Editing a minibinder against a dTTP/UTP pyrophosphatase

The target is a dTTP/UTP pyrophosphatase, or possibly one domain of it, from an unclassified member of the Planctomycetota.

Target sequence: MERALAGRTLVLASASPRRHDLLGRTGLKFEVEPADADETMNLALGAAAIAEDLALRKARMVAGRRASEASASPAAALILGSDTVVVLGEDENPARRFLEKAAHAQEALEMLRALSGTRHRVITGVAAVRVDGDVSLEFADHETTWVTMRRLNDEELAAYVASGEWEGKAGAYGIQGSADRFVERLEGGGFDNVVGLPVERTLALLGRACAALP

Starting minibinder sequence: MSEKERKKSRKELKKILKEFKKEFGLEYEEDDDELRVSNDKDSIRVRISDNPVRFTVTYDGEDHIREKLESTNADNAKKFLKVLKEYYRELR

Predicted complex (target, then binder):
Amino acid sequence: MERALAGRTLVLASASPRRHDLLGRTGLKFEVEPADADETMNLALGAAAIAEDLALRKARMVAGRRASEASASPAAALILGSDTVVVLGEDENPARRFLEKAAHAQEALEMLRALSGTRHRVITGVAAVRVDGDVSLEFADHETTWVTMRRLNDEELAAYVASGEWEGKAGAYGIQGSADRFVERLEGGGFDNVVGLPVERTLALLGRACAALP
Amino acid sequence: MSEKERKKSRKELKKILKEFKKEFGLEYEEDDDELRVSNDKDSIRVRISDNPVRFTVTYDGEDHIREKLESTNADNAKKFLKVLKEYYRELR
């Protein structure tokens, strides 16, 4: 992978400490440049396409910013965007619900009650954007992990919310912390995907982005 | 870009897209500003726009795999299509 980058700077377009850590475990060197892209979901799309669209928006914003700042030495940058959605219900179901980041403890509690005893989707979209002179390249993929959460009682819900571990996480839970005890089963996708970055798919996407126009 | 150069570039891109039909059985279609090959799962489209002339190559694959190139230079679109063909062969 490092050779495939061939002098390109890898840039993670995310402020997420979890994504930073996951990408760091690959041994790839990278910069971090957070994106403040619009996170409004296009609900006409399926959940996987929404996750990819949001990831692309982040990568595009950083790529555009760096292109406007590059003047003399456009060392090609490869921008990685990512976005994680938690979805209760199927795409065809009009009651399909996206559980975003809770604004406060009461909302976190409501979200966890809604997810308690369910099988729901955690979908992380990943996107790579490359701008080389007059060439613009975009690549997107996603991974879906089905999470079966056991039924949670009021005592453990209250304890989890009081811990603050819900903050900044879609669906108000983070599987890396004490919410690991809530999860009975992961299917179709990996643990790293639920944390926030499907590492194997991300590496494949980055390799493809580098190989697509050598 | 002259009209002659644009027609030449379109003809070259069409030739590469027809290789996808010949090798992988994708169905070829075209209209005034778009050339495409597809089946029920995958599509590869080449759009040639005006003012300025721009070439856009889009691959939409099974499981929502998406790849896109944009360039004002037809040579970049041709290179991308050739590399995409090798990649598509691996997916079969």
């Amino acid at each position: 992978m490092e050779r495939a980058l061939a002098g390109r700077t890898l840039v993670l377009a995310s402020a997420s400490p979890r994504r930073h850590d996951l990408l760091g475990r690959t041994g790839l060197k990278f910069e971090v440049e957070p994106a403040d892209a619009d996170e409004t979901m296009n609900l006409a799309l399926g959940a996987a396409a929404i996750a990819e669209d949001l990831a692309l928006r982040k990568a595009r914003m950083v790529a555009g910013r760096r292109a406007s700042e590059a003047s003399a030495s456009p060392a090609a940058a490869l921008i990685l965007g990512s976005d994680t959605v938690v979805v209760l219900g199927e795409d065809e179901n009009p009651a399909r619900r996206f559980l975003e980041k809770a604004a406060h403890a009461q909302e976190a509690l409501e979200m966890l009650r809604a997810l308690s005893g369910t099988r729901h989707r955690v979908i992380t979209g990943v996107a790579a954007v490359r701008v080389d002179g007059d060439v613009s390249l975009e690549f997107a993929d996603h991974e879906t992990t089905w999470v079966t959460m056991r039924r949670l009682n009021d005592e453990e819900l209250a304890a989890y919310v009081a811990s603050g571990e819900w903050e900044g996480k879609a669906g108000a839970y983070g599987i890396q912390g004490s919410a690991d005890r809530f999860v009975e089963r992961l299917e179709g996708g990996g643990f790293d995907n639920v944390v926030g970055l499907p590492v194997e798919r991300t590496l494949a996407l980055l390799g493809r982005a580098c190989a697509a126009l050598p | 870009m002259s009209e002659k150069e644009r027609k030449k570039s379109r003809k070259e891109l069409k030739k590469i897209l027809k290789e996808f039909k010949k090798e992988f059985g994708l169905e070829y279609e075209e209209d005034d500003d778009e050339l495409r090959v597809s089946n029920d799962k995958d599509s590869i489209r080449v759009r040639i726009s005006d003012n300025p002339v721009r070439f856009t190559v889009t691959y939409d694959g099974e499981d929502h795999i998406r790849e896109k190139l944009e360039s004002t230079n037809a040579d970049n679109a041709k290179k991308f299509l050739k590399v995409l063909k090798e990649y598509y062969r691996e997916l079969r």

All structures and binding effects below are model predictions, and experiments might show something different.

1. The first mutant changes binder arginine 66 to glutamate, glutamate 67 to leucine, threonine 72 to arginine and lysine 79 to glutamate. Arg66 makes a backbone hydrogen bond with target Ala140, while Glu67 lies against target Phe139 and forms a salt bridge with Arg208. Thr72 hydrogen-bonds to target Asp134, and Lys79 rests on target Leu213. The mutant is expected to be a much weaker binder, so the start remains the working design. The binder shifts, and those hydrogen bonds and the salt bridge disappear. Losing polar anchors probably matters, but no single edit can be blamed.

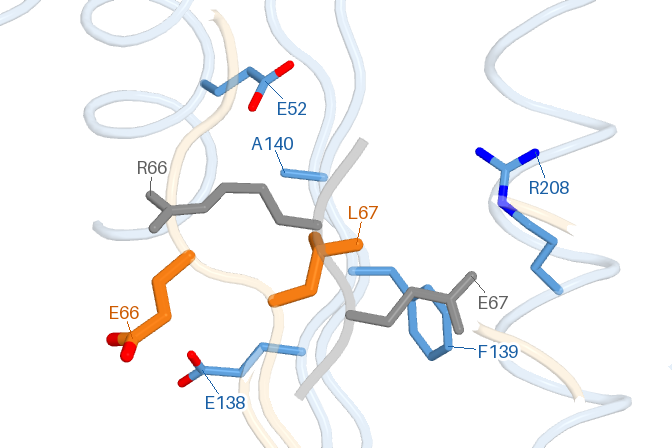
Binder glutamate 67 to leucine and arginine 66 to glutamate near target Glu52, Phe139, Ala140 and Arg208, with old side chains gray, new ones orange and target residues blue. Throughout, dashed lines are the polar contacts of just the one model drawn; the text counts only contacts that most of the models share.

2. Binder serine 71, a strand residue touching target Val135, is changed to proline. A much weaker binder is expected, and the edit is dropped. No reliable placement on the target emerges. Proline lacks an amide hydrogen and restricts the backbone, so it may distort the binder strand that pairs with the target's strand.

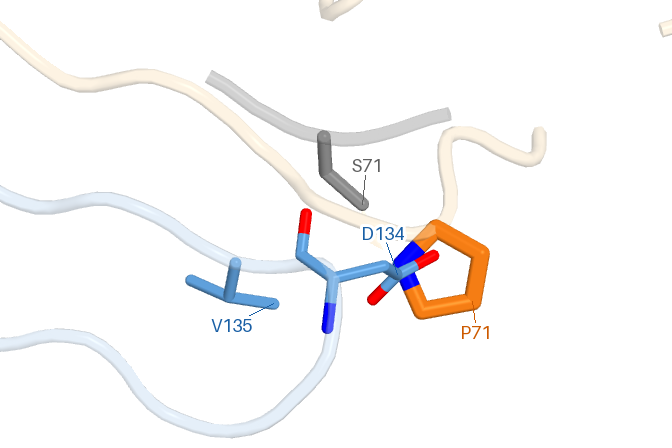
Serine 71 to proline, overlaid on the earlier pose beside target Asp134 and Val135.

3. The next edit is isoleucine 65 to serine, in a binder loop where the isoleucine only grazes target Ala140 and Asp141. This mutant is expected to be a stronger binder and becomes the working design. Ser65 settles against Asp141, while binder His64 leaves target His142 and binder Asn76 leaves target Leu213. A small polar residue may suit the neighbouring carboxylate better than a poorly buried hydrophobic one does in this loop arrangement.

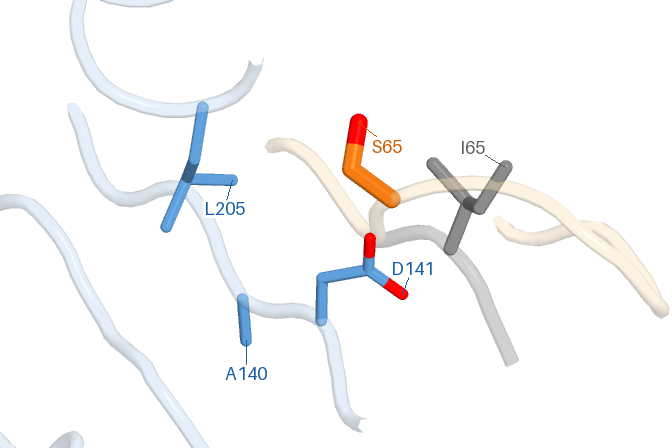
Isoleucine 65 to serine, with target Ala140, Asp141 and Leu205.

4. In the binder's second helix, lysine 79, which leans on target Leu213, becomes tryptophan. The expectation is a much weaker binder, and lysine stays. The mutant has no dependable docked position. A rigid indole may fit this edge of the site poorly compared with a flexible chain whose charged tip can reach water.

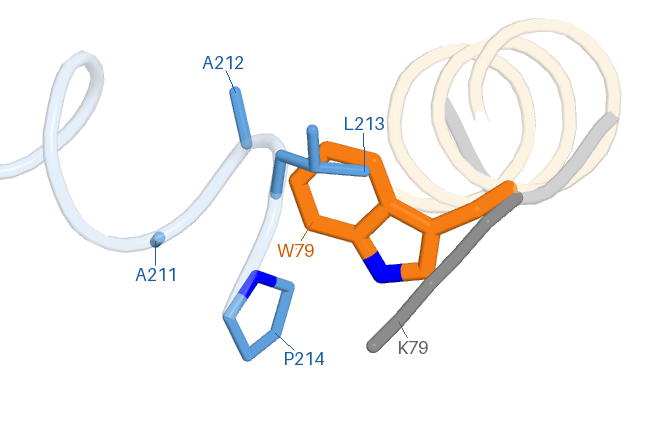
Lysine 79 to tryptophan, overlaid on the earlier pose near target Ala211, Ala212, Leu213 and Pro214.

5. Binder glutamate 67 is changed to alanine on its own. The glutamate lies against target Phe139 and Arg208 and pairs with the arginine's charge. The mutant is expected to be a far weaker binder and is set aside. Ala67 still touches Phe139 but no longer reaches Arg208, and new contacts from binder Leu69 and Asn76 to target Leu213 do not compensate. Both the length and the charge of glutamate probably contribute.

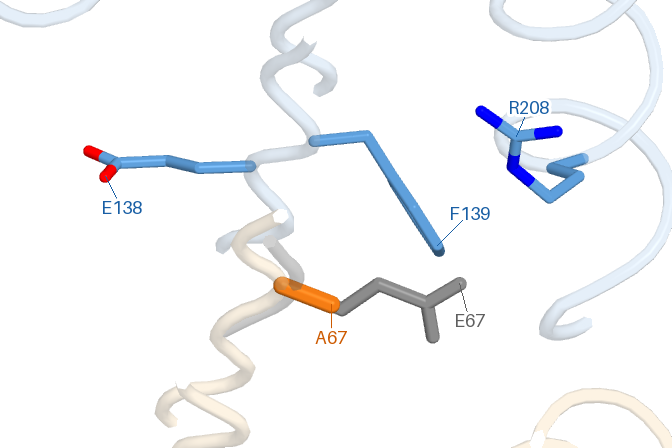
Glutamate 67 to alanine, with target Glu138, Phe139 and Arg208.

6. Changing glutamate 67 to glutamine keeps the size of the side chain that meets target Phe139 and Arg208 but removes its charge. A weaker binder is expected, though the drop is smaller than with alanine, and Glu67 is retained. Gln67 keeps the Phe139 contact and loses Arg208. This points to the negative charge as what holds the arginine.

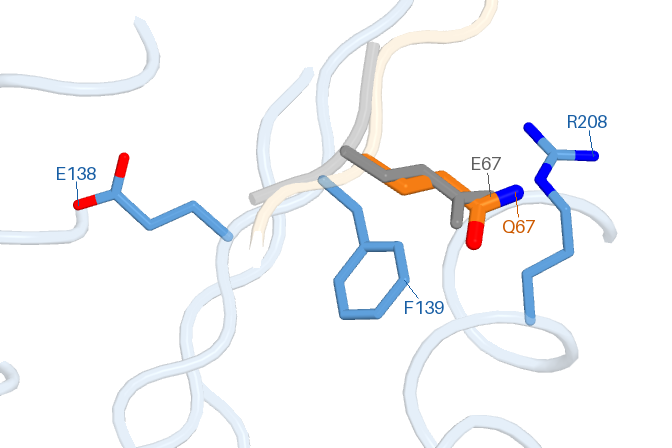
Glutamate 67 to glutamine, with target Glu138, Phe139 and Arg208.

7. Binder arginine 66, whose backbone hydrogen-bonds to target Ala140, is changed to glutamine. This is expected to give a much weaker binder, leaving the working design unchanged. The backbone bond survives, binder His64 regains target His142, and binder Ser71 loses target Val135. These contacts do not readily explain so large a loss. One possibility is that arginine's positive charge is attracted to the nearby target Glu52.

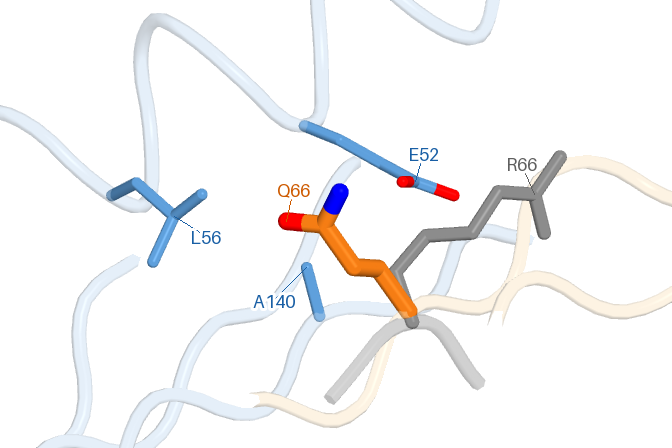
Arginine 66 to glutamine, with target Glu52, Leu56 and Ala140.

8. This mutant combines histidine 64 to isoleucine, glutamate 67 to serine, glutamate 70 to glutamine and valine 83 to alanine. Beforehand, His64 brushes target Asp141, Glu67 engages Phe139 and Arg208, Glu70 bonds through its backbone to Ser136, and Val83 sits on Ala212. The mutant is expected to be a weaker binder and is not kept. Gln70 and Ala83 preserve their contacts, but Ser67 touches only Phe139. Target Arg208 instead meets binder Ile64 and hydrogen-bonds with binder Ser65, which may partly offset the missing salt bridge, although the edits cannot be separated.

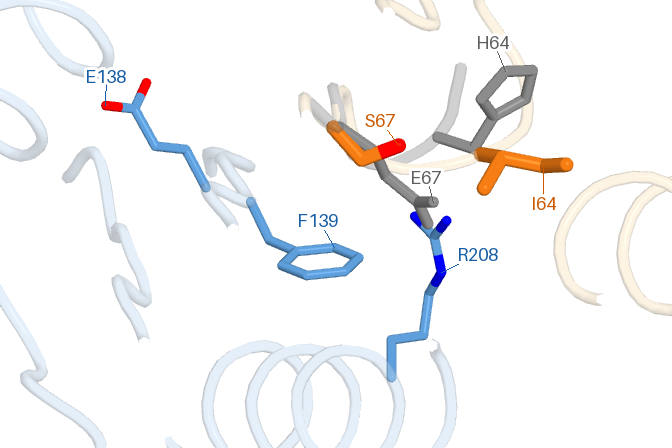
Glutamate 67 to serine and histidine 64 to isoleucine, with target Glu138, Phe139 and Arg208.

9. Tyrosine 87 to tryptophan enlarges a ring on the binder's second helix that rests against target Arg208. The result is expected to be a much weaker binder, so Tyr87 remains. Trp87 still lies on the arginine and binder Leu69 gains target Leu213, but binder Glu67 loses its packing against Arg208. The larger ring may disturb the fit between those two charged side chains.

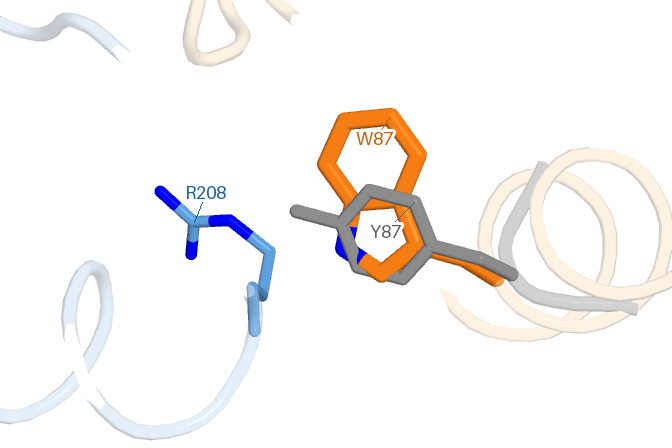
Tyrosine 87 to tryptophan, with target Arg208.

10. Binder glutamate 70, joined to target Ser136 by a backbone hydrogen bond, is changed to lysine. A far weaker binder is expected, and the edit is discarded. The model cannot place the mutant with confidence. Lysine could make the same backbone bond, so the contacts offer no explanation, though the charge reversal may upset the binder itself or its approach to the target.

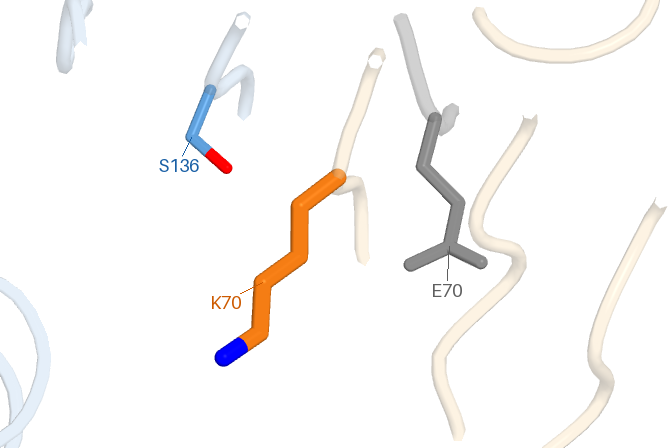
Glutamate 70 to lysine, overlaid on the earlier pose beside target Ser136.

11. The edits here are arginine 66 to phenylalanine, glutamate 70 to tyrosine, lysine 79 to threonine and leucine 84 to valine. Arg66 and Glu70 pair through their backbones with target Ala140 and Ser136, Lys79 touches target Leu213, and Leu84 grazes target Arg208. Together they are expected to make a much weaker binder, and none is carried forward. No convincing complex is predicted. Putting aromatic rings in place of charges on the pairing strand may be responsible, but the helix edits could also contribute.

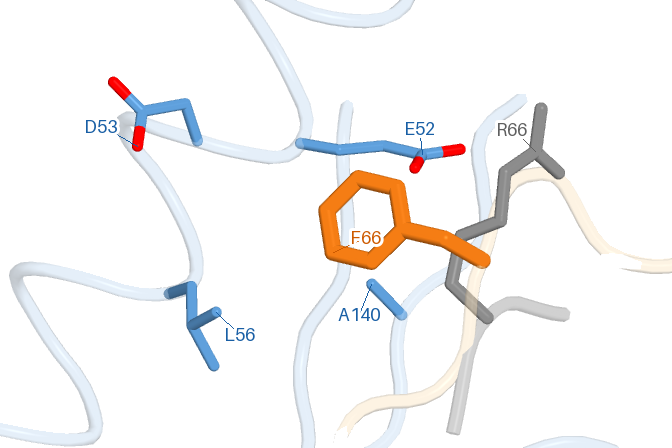
Arginine 66 to phenylalanine, near target Glu52, Asp53, Leu56 and Ala140.

12. Binder leucine 84, in only marginal contact with target Arg208, becomes phenylalanine. The mutant is expected to be about as strong a binder as the working design, which keeps its leucine. Phe84 is just as peripheral, and new contacts from binder Asp63 and His64 to target His142 bring no evident benefit. The position seems to accept a larger hydrophobic residue without putting it to use.

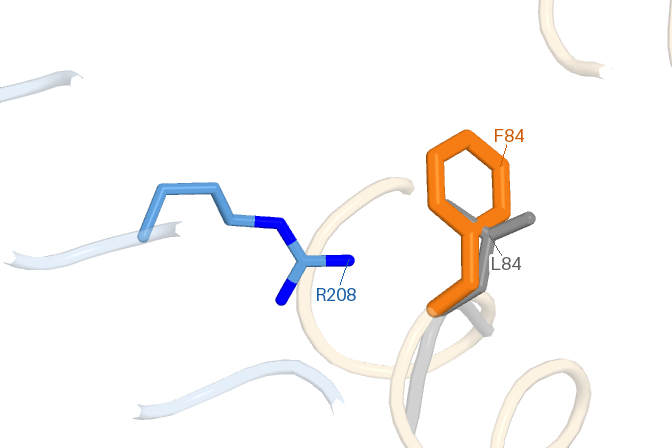
Leucine 84 to phenylalanine, with target Arg208.

13. This mutant carries glutamate 67 to isoleucine, lysine 68 to glutamine, asparagine 73 to arginine and tyrosine 87 to tryptophan. Glu67 and Tyr87 both contact target Arg208, with Glu67 also on Phe139. Lys68 makes a backbone bond to target Glu138, and Asn73 skims target Asp134. A much weaker binder is expected, and the working design stands. The binder docks differently: Gln68 pairs with target Ser136, Ile67 meets Leu137 and Leu213, Trp87 meets Ala212 and Leu213, and Arg73 finds no lasting partner. The strand has slipped out of register, perhaps because both residues that held Arg208 are altered.

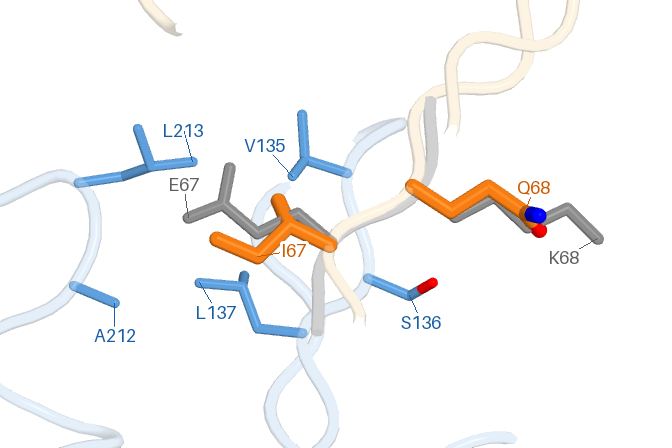
Glutamate 67 to isoleucine and lysine 68 to glutamine, with the old binder overlaid on the new pose near target Val135, Ser136, Leu137, Ala212 and Leu213.

14. Glutamate 67 to tyrosine puts an aromatic ring where the binder's acid meets target Phe139 and Arg208. This mutant is expected to be a weaker binder, and glutamate stays. Tyr67 lies against both residues but forms no salt bridge. Binder Tyr87 gains a hydrogen bond to the Arg208 backbone, and binder Leu69 and Asn76 reach target Leu213, while binder Ser71 loses target Val135. As with glutamine, filling the space appears to do better than alanine without replacing the charge.

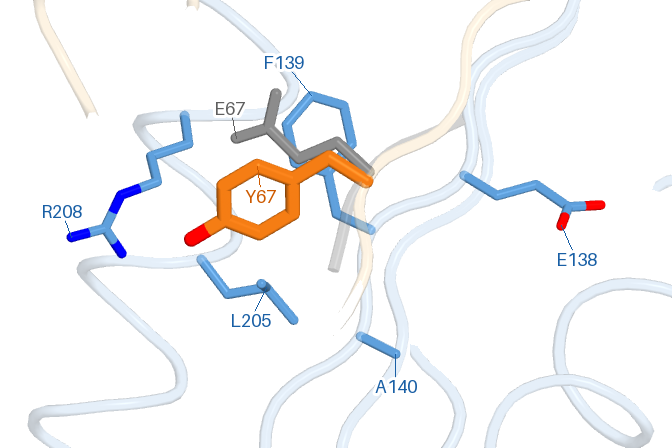
Glutamate 67 to tyrosine, with target Glu138, Phe139, Ala140, Leu205 and Arg208.

15. Binder valine 83, seated on target Ala212, is changed to isoleucine. Although only one carbon is added, a much weaker binder is expected, and valine is retained. Ile83 loses the Ala212 contact and merely brushes target Arg208, Ala211 and Leu213, while binder Asn76 regains Leu213. The two helices probably approach too closely here for a larger residue, which fits with Ala83 having kept the contact in mutant 8.

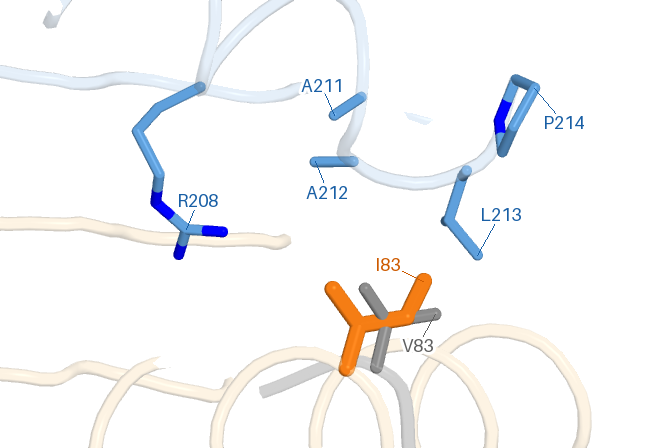
Valine 83 to isoleucine, with target Arg208, Ala211, Ala212, Leu213 and Pro214.

16. This mutant joins lysine 22 to glutamate, aspartate 63 to glycine, serine 65 to isoleucine and lysine 79 to arginine. Lys22 and Asp63 have no persistent target contact, Ser65 lies on target Asp141, and Lys79 on target Leu213. It is expected to be a stronger binder and becomes the working design. Glu22 and Gly63 stay clear of the target, and Arg79 only grazes Leu213. Ile65, marginal in the starting design, now nestles against target Phe139, Asp141, Leu205 and Arg208. Glycine may let the loop bend so that isoleucine can bury itself, which would explain why serine was preferred earlier, but no mutant isolates this effect.

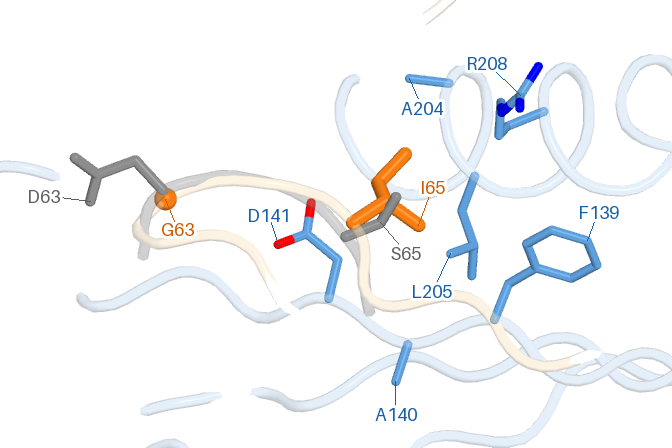
Serine 65 to isoleucine and aspartate 63 to glycine, with target Phe139, Ala140, Asp141, Ala204, Leu205 and Arg208.

Mutant 16 is the best design overall and is expected to be a much stronger binder than the start, with a confidently modelled interface. Because position 65 has returned to isoleucine, it differs from the start only at Glu22, Gly63 and Arg79.

Final sequence: MSEKERKKSRKELKKILKEFKEEFGLEYEEDDDELRVSNDKDSIRVRISDNPVRFTVTYDGEGHIREKLESTNADNAKRFLKVLKEYYRELR

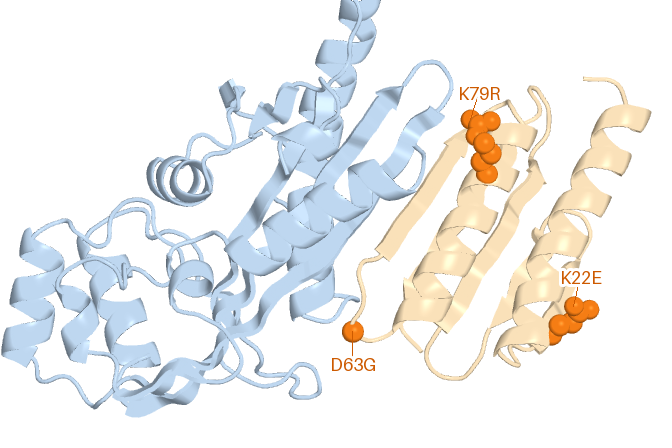
The whole final complex, with the target pale blue, the binder pale orange and side chains that differ from the start as orange spheres.

For this target, the predictions favor a binder strand paired edge to edge with the target's strand, with the backbones of binder Arg66, Lys68 and Glu70 bonded to target Ala140, Glu138 and Ser136. Side chains on this strand matter as well. Position 67 is best as glutamate, lying on target Phe139 and pairing with Arg208. Position 66 favors arginine, which forms a salt bridge with target Glu52 in the final model, and position 70 favors glutamate over lysine. At the strand's far end, binder Ser71 touches target Val135, and the small polar Thr72 and Asn76 hydrogen-bond to target Asp134.

The predictions also favor closely fitted nonpolar contacts: binder Leu69 and Phe80 on target Leu137, Phe80 and the compact Val83 on Ala212, and Tyr87 on Arg208. Isoleucine suits position 65 when the loop lets it reach target Phe139 and Leu205, and position 79 does best with a long, flexible, basic side chain. The changes to avoid are proline at 71, loss of charge at 66 or 67, charge reversal at 70, tryptophan at 79 or 87, and extra bulk at 83.